User: Two sequences to start, each numbered sequentially along its own chain.
Target, the acyl-CoA thioester hydrolase YbgC from Bacillota, possibly a single domain of it: MFLKPYIRTAYYYETDQMAIIHHSNYIRWMEEARLDLLNQIGLNYRSIEQANLLIPVLSVSCNYQTLVHYDDTIVIETELEQFNGLRFTLSYKIYSKDRTILHATGSSSHCFLDKNFKPVRLKKDYPVIYQTLLELQNNSIQN
Starting binder, a nanobody: EVQLVESGGGVVQPGGSLRLSCVASRIAVGDLSVAWYRQTPGNQRDWLATIYTSGSILYADSVKGRFTVSRDNAKNTVYLQMNSLRPEDTALYYCRDIFSPYWGQGTLVTVSS

Predicted structure:
């Protein structure tokens, strides 16, 4: 569709003593990919803050399959799996540069809160956000 | 703080065309993601299309191919070009920013013989 995957280089400082990427950095990579996806639909970090919205992470998981090394280029495909008007779930696939190797898969769940940490009803209060997430759920990322 | 004002509605014959305007104030329209909606009496508002700050556009299936959204930064305006209009397109049309909590007054489009 119109969403691009997230691409980055694995950096030296992300390695452990065995010179492989420490597993904790995959969680940070998924966060970067999530923020990039939000930015592509106009929900950039600064605008969300100015609107007094919060998007906390409720859960996160990652399954590691092949190692990533310093200077590897990775490609992260993020899809919206479920959206019920209050919560949404994302899935992540972390690939090699040419997408021939799957390094990891992941999942995360989220909700929208106001500045007082109370649930936001997106359909009523932010209908454009609500509609955007509905359209993303109805369309898969195939690129 | 951001105000969007709809205009350009009117009466048009089936098959005709009409261009609606959504004029932004207090912020550059290029920094907004703007959606078009319409509403018939007794019904909920229906989403039609959204133009994002990136310039990417999504359309509802019901209007794809007939309606086109565009943005003119010099006039601080988002347009909805409506072609091949049908009687079922008769509605009150609204534009809304992604973060705004408000609906405007809307602009009425009537498609009739």
């Amino acid at each position: 569709m119109f969403l691009k995957p997230y691409i980055r280089t694995a950096y030296y400082y992300e390695t452990d003593q065995m010179a492989i990427i420490h597993h904790s950095n995959y969680i940070r990579w998924m966060e970067e990919a999530r923020l990039d996806l939000l930015n592509q639909i106009g929900l950039n970090y600064r605008s969300i803050e100015q609107a007094n919205l919060l998007i906390p992470v409720l859960s996160v998981s990652c399954n590691y399959q092949t190692l990533v090394h310093y200077d590897d280029t990775i490609v992260i495909e993020t899809e919206l799996e479920q959206f019920n008007g209050l919560r949404f779930t994302l899935s992540y696939k972390i690939y090699s540069k040419d997408r021939t190797i799957l390094h990891a898969t992941g999942s995360s769940s989220h909700c929208f809160l106001d500045k007082n940490f109370k649930p936001v009803r997106l359909k009523k209060d932010y209908p454009v956000i609500y509609q955007t997430l509905l359209e993303l759920q109805n369309n898969s990322i195939q690129n | 703080e951001v105000q969007l004002v709809e205009s350009g509605g009117g009466v048009v014959q089936p098959g005709g065309s009409l261009r609606l305007s959504c004029v932004a104030s207090r912020i550059a329209v290029g920094d907004l993601s703007v959606a078009w909606y319409r509403q018939t009496p007794g019904n909920q508002r229906d989403w039609l299309a959204t133009i994002y700050t990136s310039g990417s556009i999504l359309y509802a299936d019901s209007v794809k191919g007939r309606f086109t959204v565009s943005r003119d930064n010099a006039k601080n305006t988002v347009y909805l070009q409506m072609n091949s209009l049908r009687p079922e397109d008769t509605a009150l049309y609204y534009c809304r920013d992604i973060f705004s909590p408000y609906w405007g007054q809307g602009t009425l489009v009537t498609v009739s013989s």
Where does the nanobody sit, and how much of this is measured?

Reply: None of it is measured: the structures and the binding outcomes here are all computed. In the model, the nanobody covers a mostly greasy patch of the target with a polar rim. Target residues Leu43, Ser47, Ile48, Ala51, Leu53 and Ile129 surround the binder's Phe99, in CDR3. Val128 lies under Ala35 (CDR1) and Ile98 (CDR3). Tyr52, in CDR2, reaches Ile41 and Thr132, while the framework residue Trp47 packs against Gln131 and Glu135. I'll call the best design so far the reference.

User: Take Thr53 to Asp first. Thr53 is in CDR2 and only grazes the target's Gly42. How should this mutant be ranked against the reference in predicted binding?

Reply: Above it, so the mutant becomes the new reference. Asp53 gains a hydrogen bond to the target's Asn44, although Ile98 loses its contact with Leu43. A charged, polar side chain probably suits Asn44 better than Thr53 suited its surroundings.

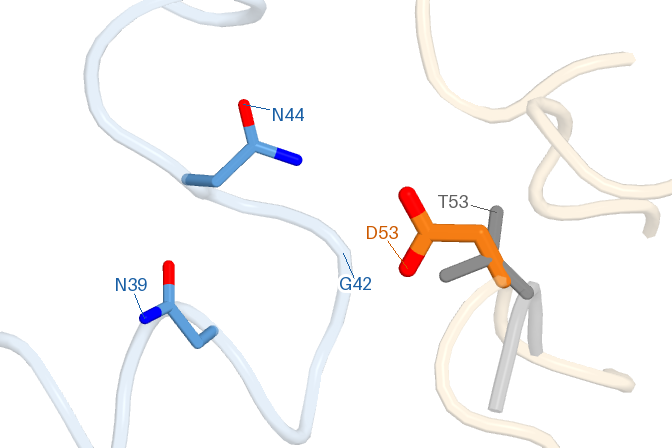
Thr53 to Asp, with the old side chain in gray, the new one in orange and target residues Asn39, Gly42 and Asn44 in blue. These views use one predicted model apiece and draw its polar contacts as dashes; the description keeps to bonds found in a majority of the models.

User: Next, Pro101 to Arg, in CDR3. Pro101 has only a marginal contact with the target's Asp125. Which is predicted to bind more strongly, mutant or reference?

Reply: The reference; the mutant is predicted to be weaker and is dropped. Yet Arg101 forms a salt bridge with Asp125, hydrogen-bonds to that residue's backbone and packs against Tyr126. Meanwhile, Asp53 loses its hydrogen bond to Asn44, and Phe99 loses Tyr126. Those losses may outweigh the new charge pairing, but other CDR3 contacts are gained, so the contacts don't fully explain the result.

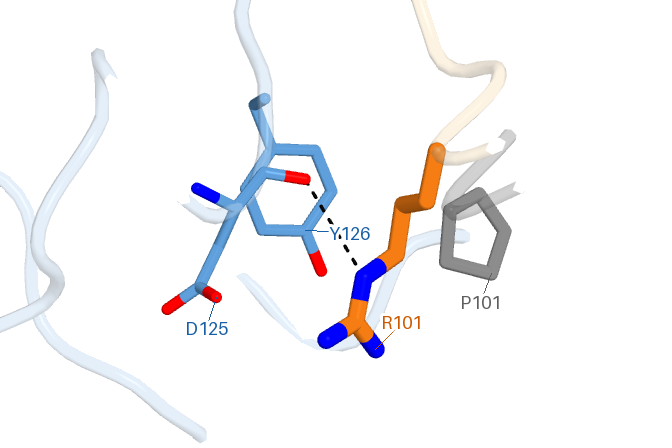
Pro101 to Arg beside target residues Asp125 and Tyr126.

User: Now Tyr52 to Glu. Tyr52 packs on the target's Ile41 and Thr132 and hydrogen-bonds to Thr132. Is the mutation expected to compromise binding?

Reply: Yes, severely, so the reference stays. The model no longer settles on a reliable pose, which means there are no new contacts to read. A likely reason is that Glu replaces an aromatic ring with a negative charge next to greasy Ile41.

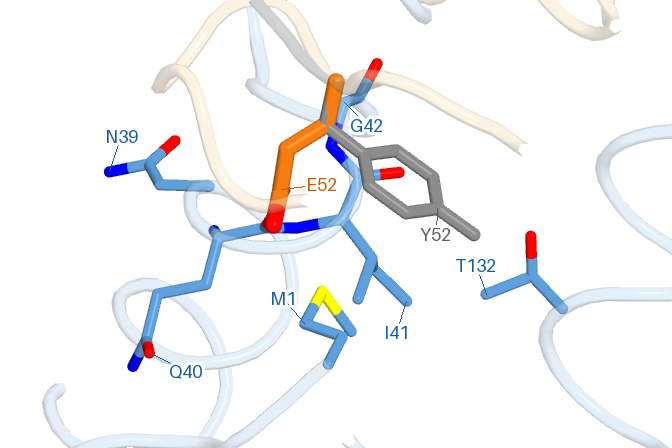
Tyr52 to Glu, laid onto the earlier design's pose, near target residues Met1, Asn39, Gln40, Ile41, Gly42 and Thr132.

User: The next mutant carries two mutations, Ala35 to Asp and Ser54 to Tyr. Ala35 packs on the target's Val128; Ser54, in CDR2, packs on Gln40 and hydrogen-bonds to its backbone. Does the pair make the binder stick better, as far as the predictions go?

Reply: No, predicted binding is far worse, and the reference is kept. Again there is no dependable pose to inspect. Asp35 would put a charge by greasy Val128, and Tyr54 is much bulkier than Ser, so either could be harmful. The pair doesn't show which one matters.

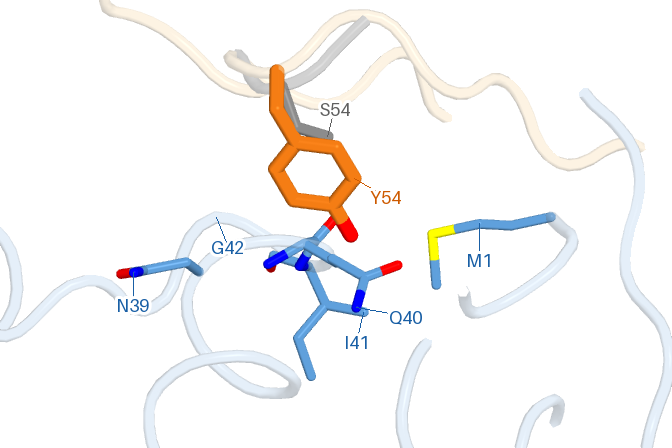
Ser54 to Tyr, from the double mutant, laid onto the earlier design's pose near target residues Met1, Asn39, Gln40, Ile41 and Gly42.

User: What about Asp53 back to Thr, together with Tyr59 to Trp? Asp53 holds the hydrogen bond to the target's Asn44, while Tyr59, also in CDR2, has no steady target contact. Where does the mutant rank in predicted binding?

Reply: Level with the reference, which therefore stays. Thr53 only brushes Asn39 and Gly42, and Trp59 makes no steady contact either. Elsewhere, Tyr52 now packs on Phe2 and Ile98 on Leu43, which may compensate for the lost hydrogen bond. With both residues changed, the value of Asp53 alone remains uncertain.

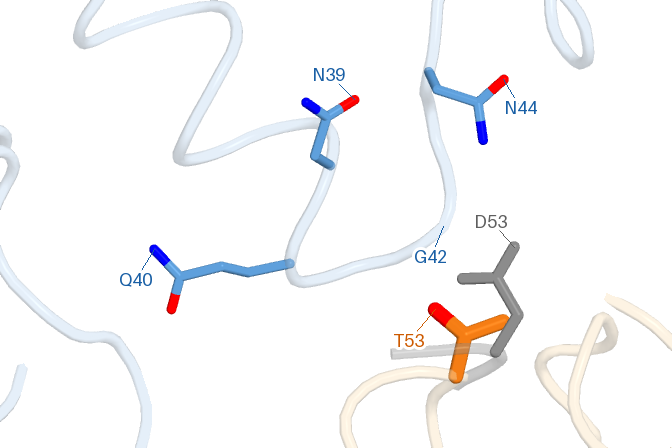
Asp53 to Thr, from the double mutant, beside target residues Asn39, Gln40, Gly42 and Asn44.

User: Another pair: Ser33 to Asp in CDR1 and Ser100 to Trp in CDR3. Ser33 lightly touches the target's Gly42, and Ser100 lightly touches Asp125. Which is the stronger predicted binder, mutant or reference?

Reply: The reference, by a wide margin, so the mutant is set aside. Its pose can't be trusted, so the new contacts are unknown. One mutation adds a charge and the other a great deal of bulk where small residues sat. Either might disrupt the fit, and the prediction doesn't separate them.

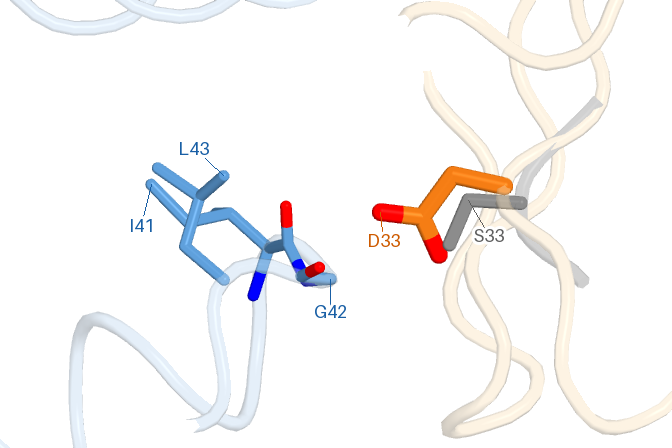
Ser33 to Asp, from the double mutant, laid onto the earlier design's pose near target residues Ile41, Gly42 and Leu43.

User: Then Ile98 to Met alone. Ile98 packs on the target's Gly42, Val128 and Ile129. Does the change compromise predicted binding?

Reply: No, it is predicted to improve it, and the mutant becomes the reference. Met98 keeps all three contacts and adds Leu43. In addition, Tyr37, in the framework, gains a hydrogen bond to the backbone of Pro127, and Phe99 reaches Ile48. Met's longer, flexible, greasy side chain probably covers this patch better.

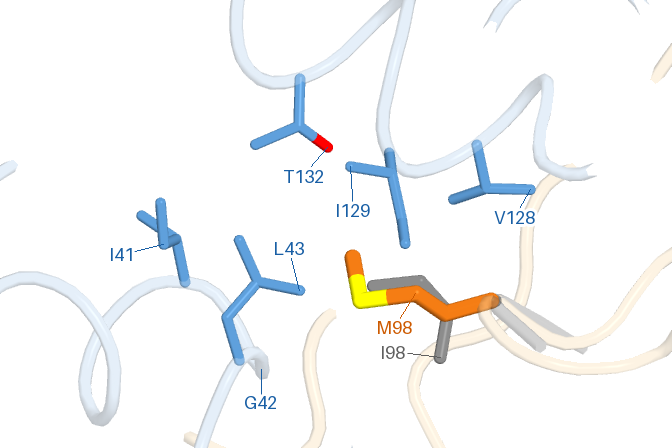
Ile98 to Met among target residues Ile41, Gly42, Leu43, Val128, Ile129 and Thr132.

User: On that new reference, consider Ser33 to Arg with Thr50 to His. Ser33 barely meets the target's Gly42, and Thr50, in CDR2, barely meets Val128. Is tighter binding predicted?

Reply: No, much weaker binding is predicted, and the reference stands. This happens despite many new contacts. Arg33 packs on Ile41 and hydrogen-bonds to its backbone and to Thr132. His50 hydrogen-bonds to Glu135 and packs on it, Val128, Gln131 and Thr132. But Tyr52 loses Ile41 and Thr132 altogether, perhaps because the larger side chains crowd it out. The two mutations can't be judged separately.

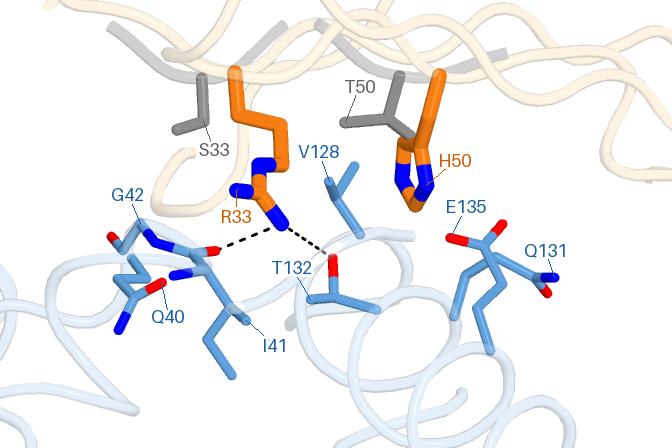
Ser33 to Arg and Thr50 to His near target residues Gln40, Ile41, Gly42, Val128, Gln131, Thr132 and Glu135.

User: Back to position 52, with Tyr52 to Ser. In the current reference, Tyr52 packs on the target's Phe2, Ile41 and Thr132 and hydrogen-bonds to Thr132. How does the mutant rank by prediction?

Reply: Far below the reference, which is retained. Ser52 hardly touches anything but Asn39, and the whole binder shifts. Ala35 loses Val128, and Trp47 loses Gln131. Ser can offer a polar group but not the bulk of Tyr, so the likely problem is an unfilled space.

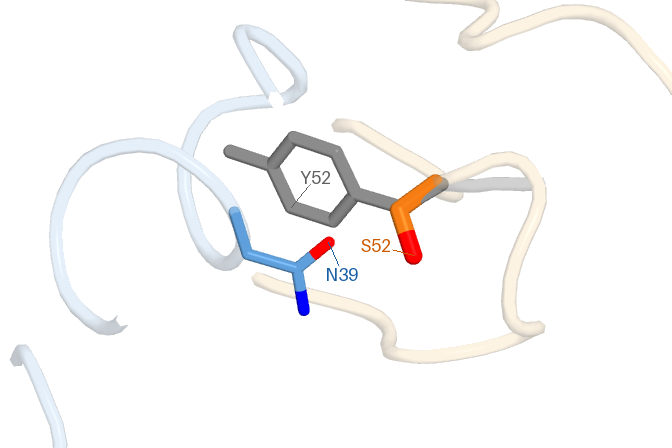
Tyr52 to Ser beside target residue Asn39, with the old binder laid onto the new pose.

User: Now Leu58 to Asn, at the edge of CDR2. Leu58 packs on the target's Glu135. Which is predicted to bind more strongly?

Reply: Neither; they look equivalent, so the reference is unchanged. Asn58 barely contacts Glu135, and Ser54 loses its hydrogen bond to the Gln40 backbone, while Tyr52 gains Met1. Leu58 probably contributes little, since a greasy side chain has little to offer a charged Glu.

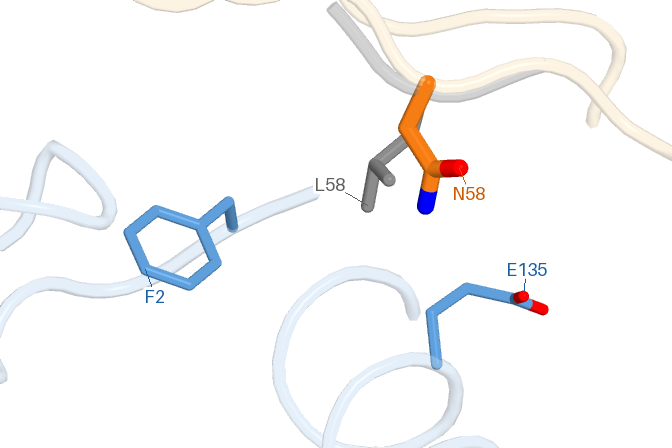
Leu58 to Asn beside target residues Phe2 and Glu135.

User: Two neighbours in CDR3 next: Asp97 to Asn and Met98 to Leu. Asp97 only skims the target's Val128; Met98 packs on Gly42, Leu43, Val128 and Ile129. Would the pair compromise predicted binding?

Reply: Yes, it is predicted to be worse, so the reference remains. Asn97 still just skims Val128, while Leu98 keeps every Met98 contact except Leu43. The shorter side chain at 98 may explain the drop, but the loss of charge at 97 could also contribute.

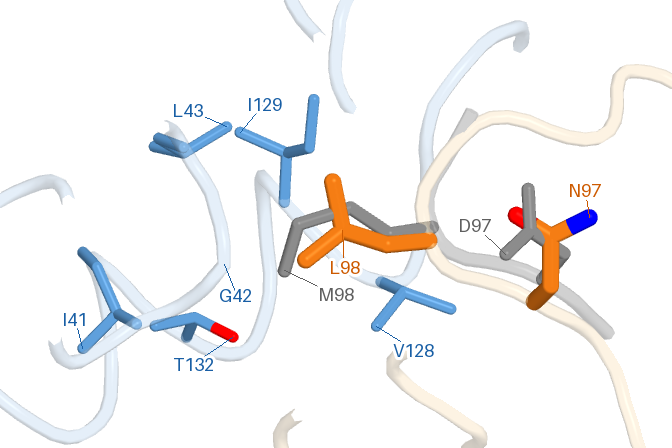
Asp97 to Asn and Met98 to Leu near target residues Ile41, Gly42, Leu43, Val128, Ile129 and Thr132.

User: What of Phe99 to Glu? Phe99 packs on the target's Leu43, Ser47, Ile48, Ala51, Leu53 and Ile129. Does the mutation help, in the model's view?

Reply: No, it is predicted to be far worse, and the reference holds. No credible pose emerges. The inference is simple here: Glu carries a charge into a largely greasy pocket that had held an aromatic ring.

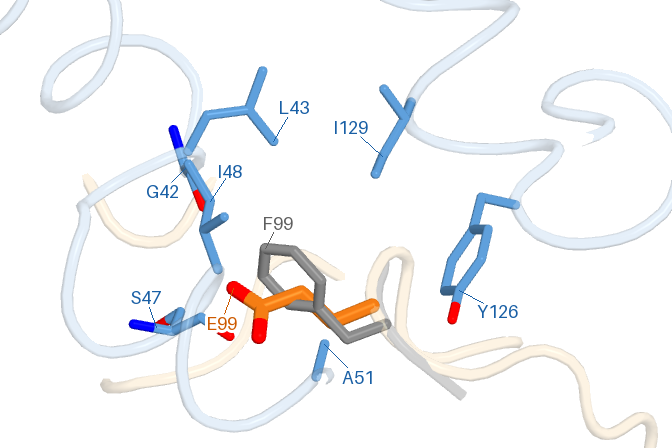
Phe99 to Glu, laid onto the earlier design's pose near target residues Gly42, Leu43, Ser47, Ile48, Ala51, Tyr126 and Ile129.

User: A gentler change there, Phe99 to Leu, comes with Tyr52 to His. Phe99 fills that same pocket, and Tyr52 has its contacts with the target's Phe2, Ile41 and Thr132. Where should this mutant be ranked?

Reply: Far below the reference in predicted binding, so it isn't adopted. Leu99 keeps only Ser47 and Ala51. His52 packs on Met1 and Thr132 but loses Ile41, Phe2 and the hydrogen bond. Both replacements are smaller than the originals and probably fill less space, though their shares of the loss are unknown.

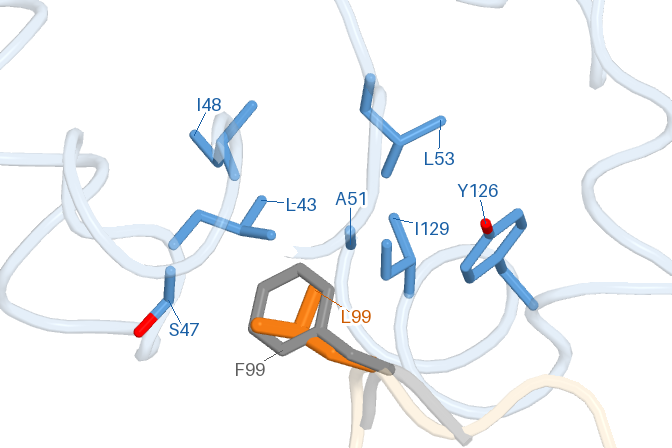
Phe99 to Leu, from the double mutant, among target residues Leu43, Ser47, Ile48, Ala51, Leu53, Tyr126 and Ile129.

User: Suppose Tyr52 to His is paired with Ser33 to Ala instead. Tyr52 still contacts the target's Phe2, Ile41 and Thr132, and Ser33 still just touches Gly42. Which is the stronger predicted binder?

Reply: The reference, which stays; the mutant is predicted to be worse, though not drastically so. His52 again packs on Met1 and Thr132 without Ile41 or the hydrogen bond. Ala33 barely touches Val128, and Ser54 loses its hydrogen bond to the Gln40 backbone. His is aromatic but smaller and more polar than Tyr, which may suit Ile41 less well.

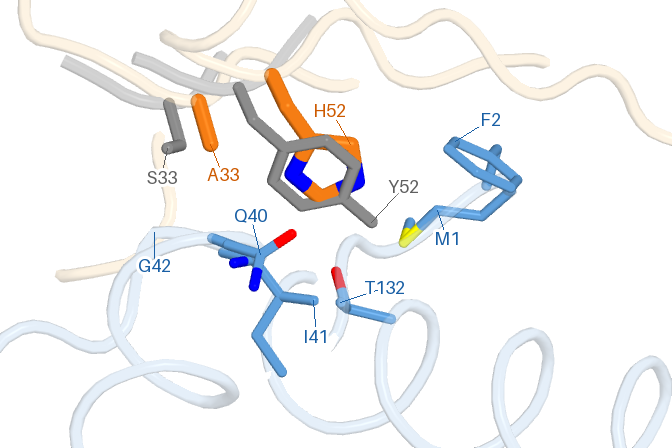
Ser33 to Ala and Tyr52 to His near target residues Met1, Phe2, Gln40, Ile41, Gly42 and Thr132.

User: And Tyr52 to Ile with Pro101 to Tyr? Tyr52 has the same contacts as before, and Pro101 now has no steady contact with the target. Does this pair compromise predicted binding?

Reply: Yes, heavily, and the reference is kept. The model gives no pose firm enough to interpret. Ile is greasy but lacks the ring, and Tyr101 adds bulk in CDR3; either could be responsible.

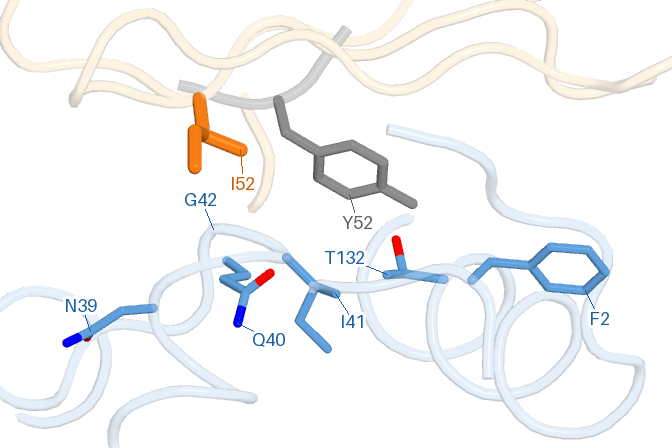
Tyr52 to Ile, from the double mutant, laid onto the earlier design's pose near target residues Phe2, Asn39, Gln40, Ile41, Gly42 and Thr132.

User: Now Tyr52 to Phe with Ser56 to Asn, both in CDR2. Tyr52 packs on the target's Phe2, Ile41 and Thr132 and hydrogen-bonds to Thr132; Ser56 packs on Phe2. Do the predictions favor this pair?

Reply: Yes, predicted binding improves, and the mutant becomes the reference. Phe52 still packs on Ile41 and Thr132 but gives up the hydrogen bond and Phe2. Asn56 packs on Met1 and hydrogen-bonds to the Gln40 backbone, and Tyr37 now packs on Val128. Keeping the ring while adding a polar contact at 56 may explain the gain, but the two effects aren't separated.

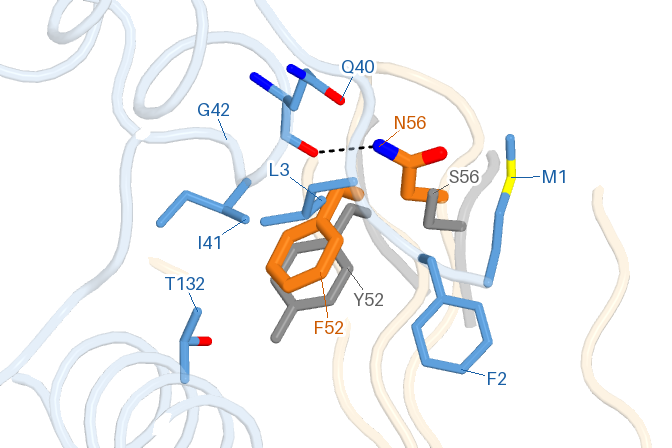
Tyr52 to Phe and Ser56 to Asn among target residues Met1, Phe2, Leu3, Gln40, Ile41, Gly42 and Thr132.

User: Which design ends up best overall?

Reply: That last one, carrying Tyr52 to Phe, Thr53 to Asp, Ser56 to Asn and Ile98 to Met. It is predicted to bind far better than the starting nanobody.
Final design: EVQLVESGGGVVQPGGSLRLSCVASRIAVGDLSVAWYRQTPGNQRDWLATIFDSGNILYADSVKGRFTVSRDNAKNTVYLQMNSLRPEDTALYYCRDMFSPYWGQGTLVTVSS

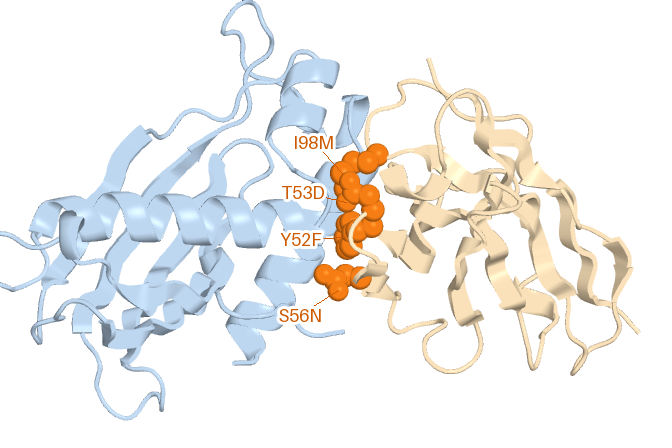
The whole final complex, with the target in pale blue, the binder in pale orange and the side chains that differ from the start as orange spheres.

User: What, then, does this target want from a binder?

Reply: The predictions favor greasy, well-filled contacts at the center and selected polar ones at the rim. Position 99 wants a large aromatic side chain: Phe fills the pocket, Glu is predicted to ruin binding, and Leu fared badly alongside a change at 52. Position 98 favors long, flexible Met over Ile; Leu looked worse, but only together with a change at 97.

Position 52 wants a six-membered aromatic ring against Ile41 and Thr132. Glu and Ser each failed alone, and His and Ile failed in pairs. Phe did well, though paired with Asn56, so the hydroxyl of Tyr appears dispensable in that setting.

At the rim, Asp53 can reach Asn44 and Asn56 can reach the Gln40 backbone. Both are reasonable choices, but Asp53 was matched by Thr when Trp59 was also present, and Asn56 was never tested alone. Position 58 tolerates either Leu or Asn.

Avoid placing charge against the greasy center. Be wary of bulk at 33, 50, 54 and 100, and of a charge at 35, although those warnings come only from paired mutations. Nor should new contacts be taken as proof of a gain: Arg101 won a salt bridge and was still predicted to be worse.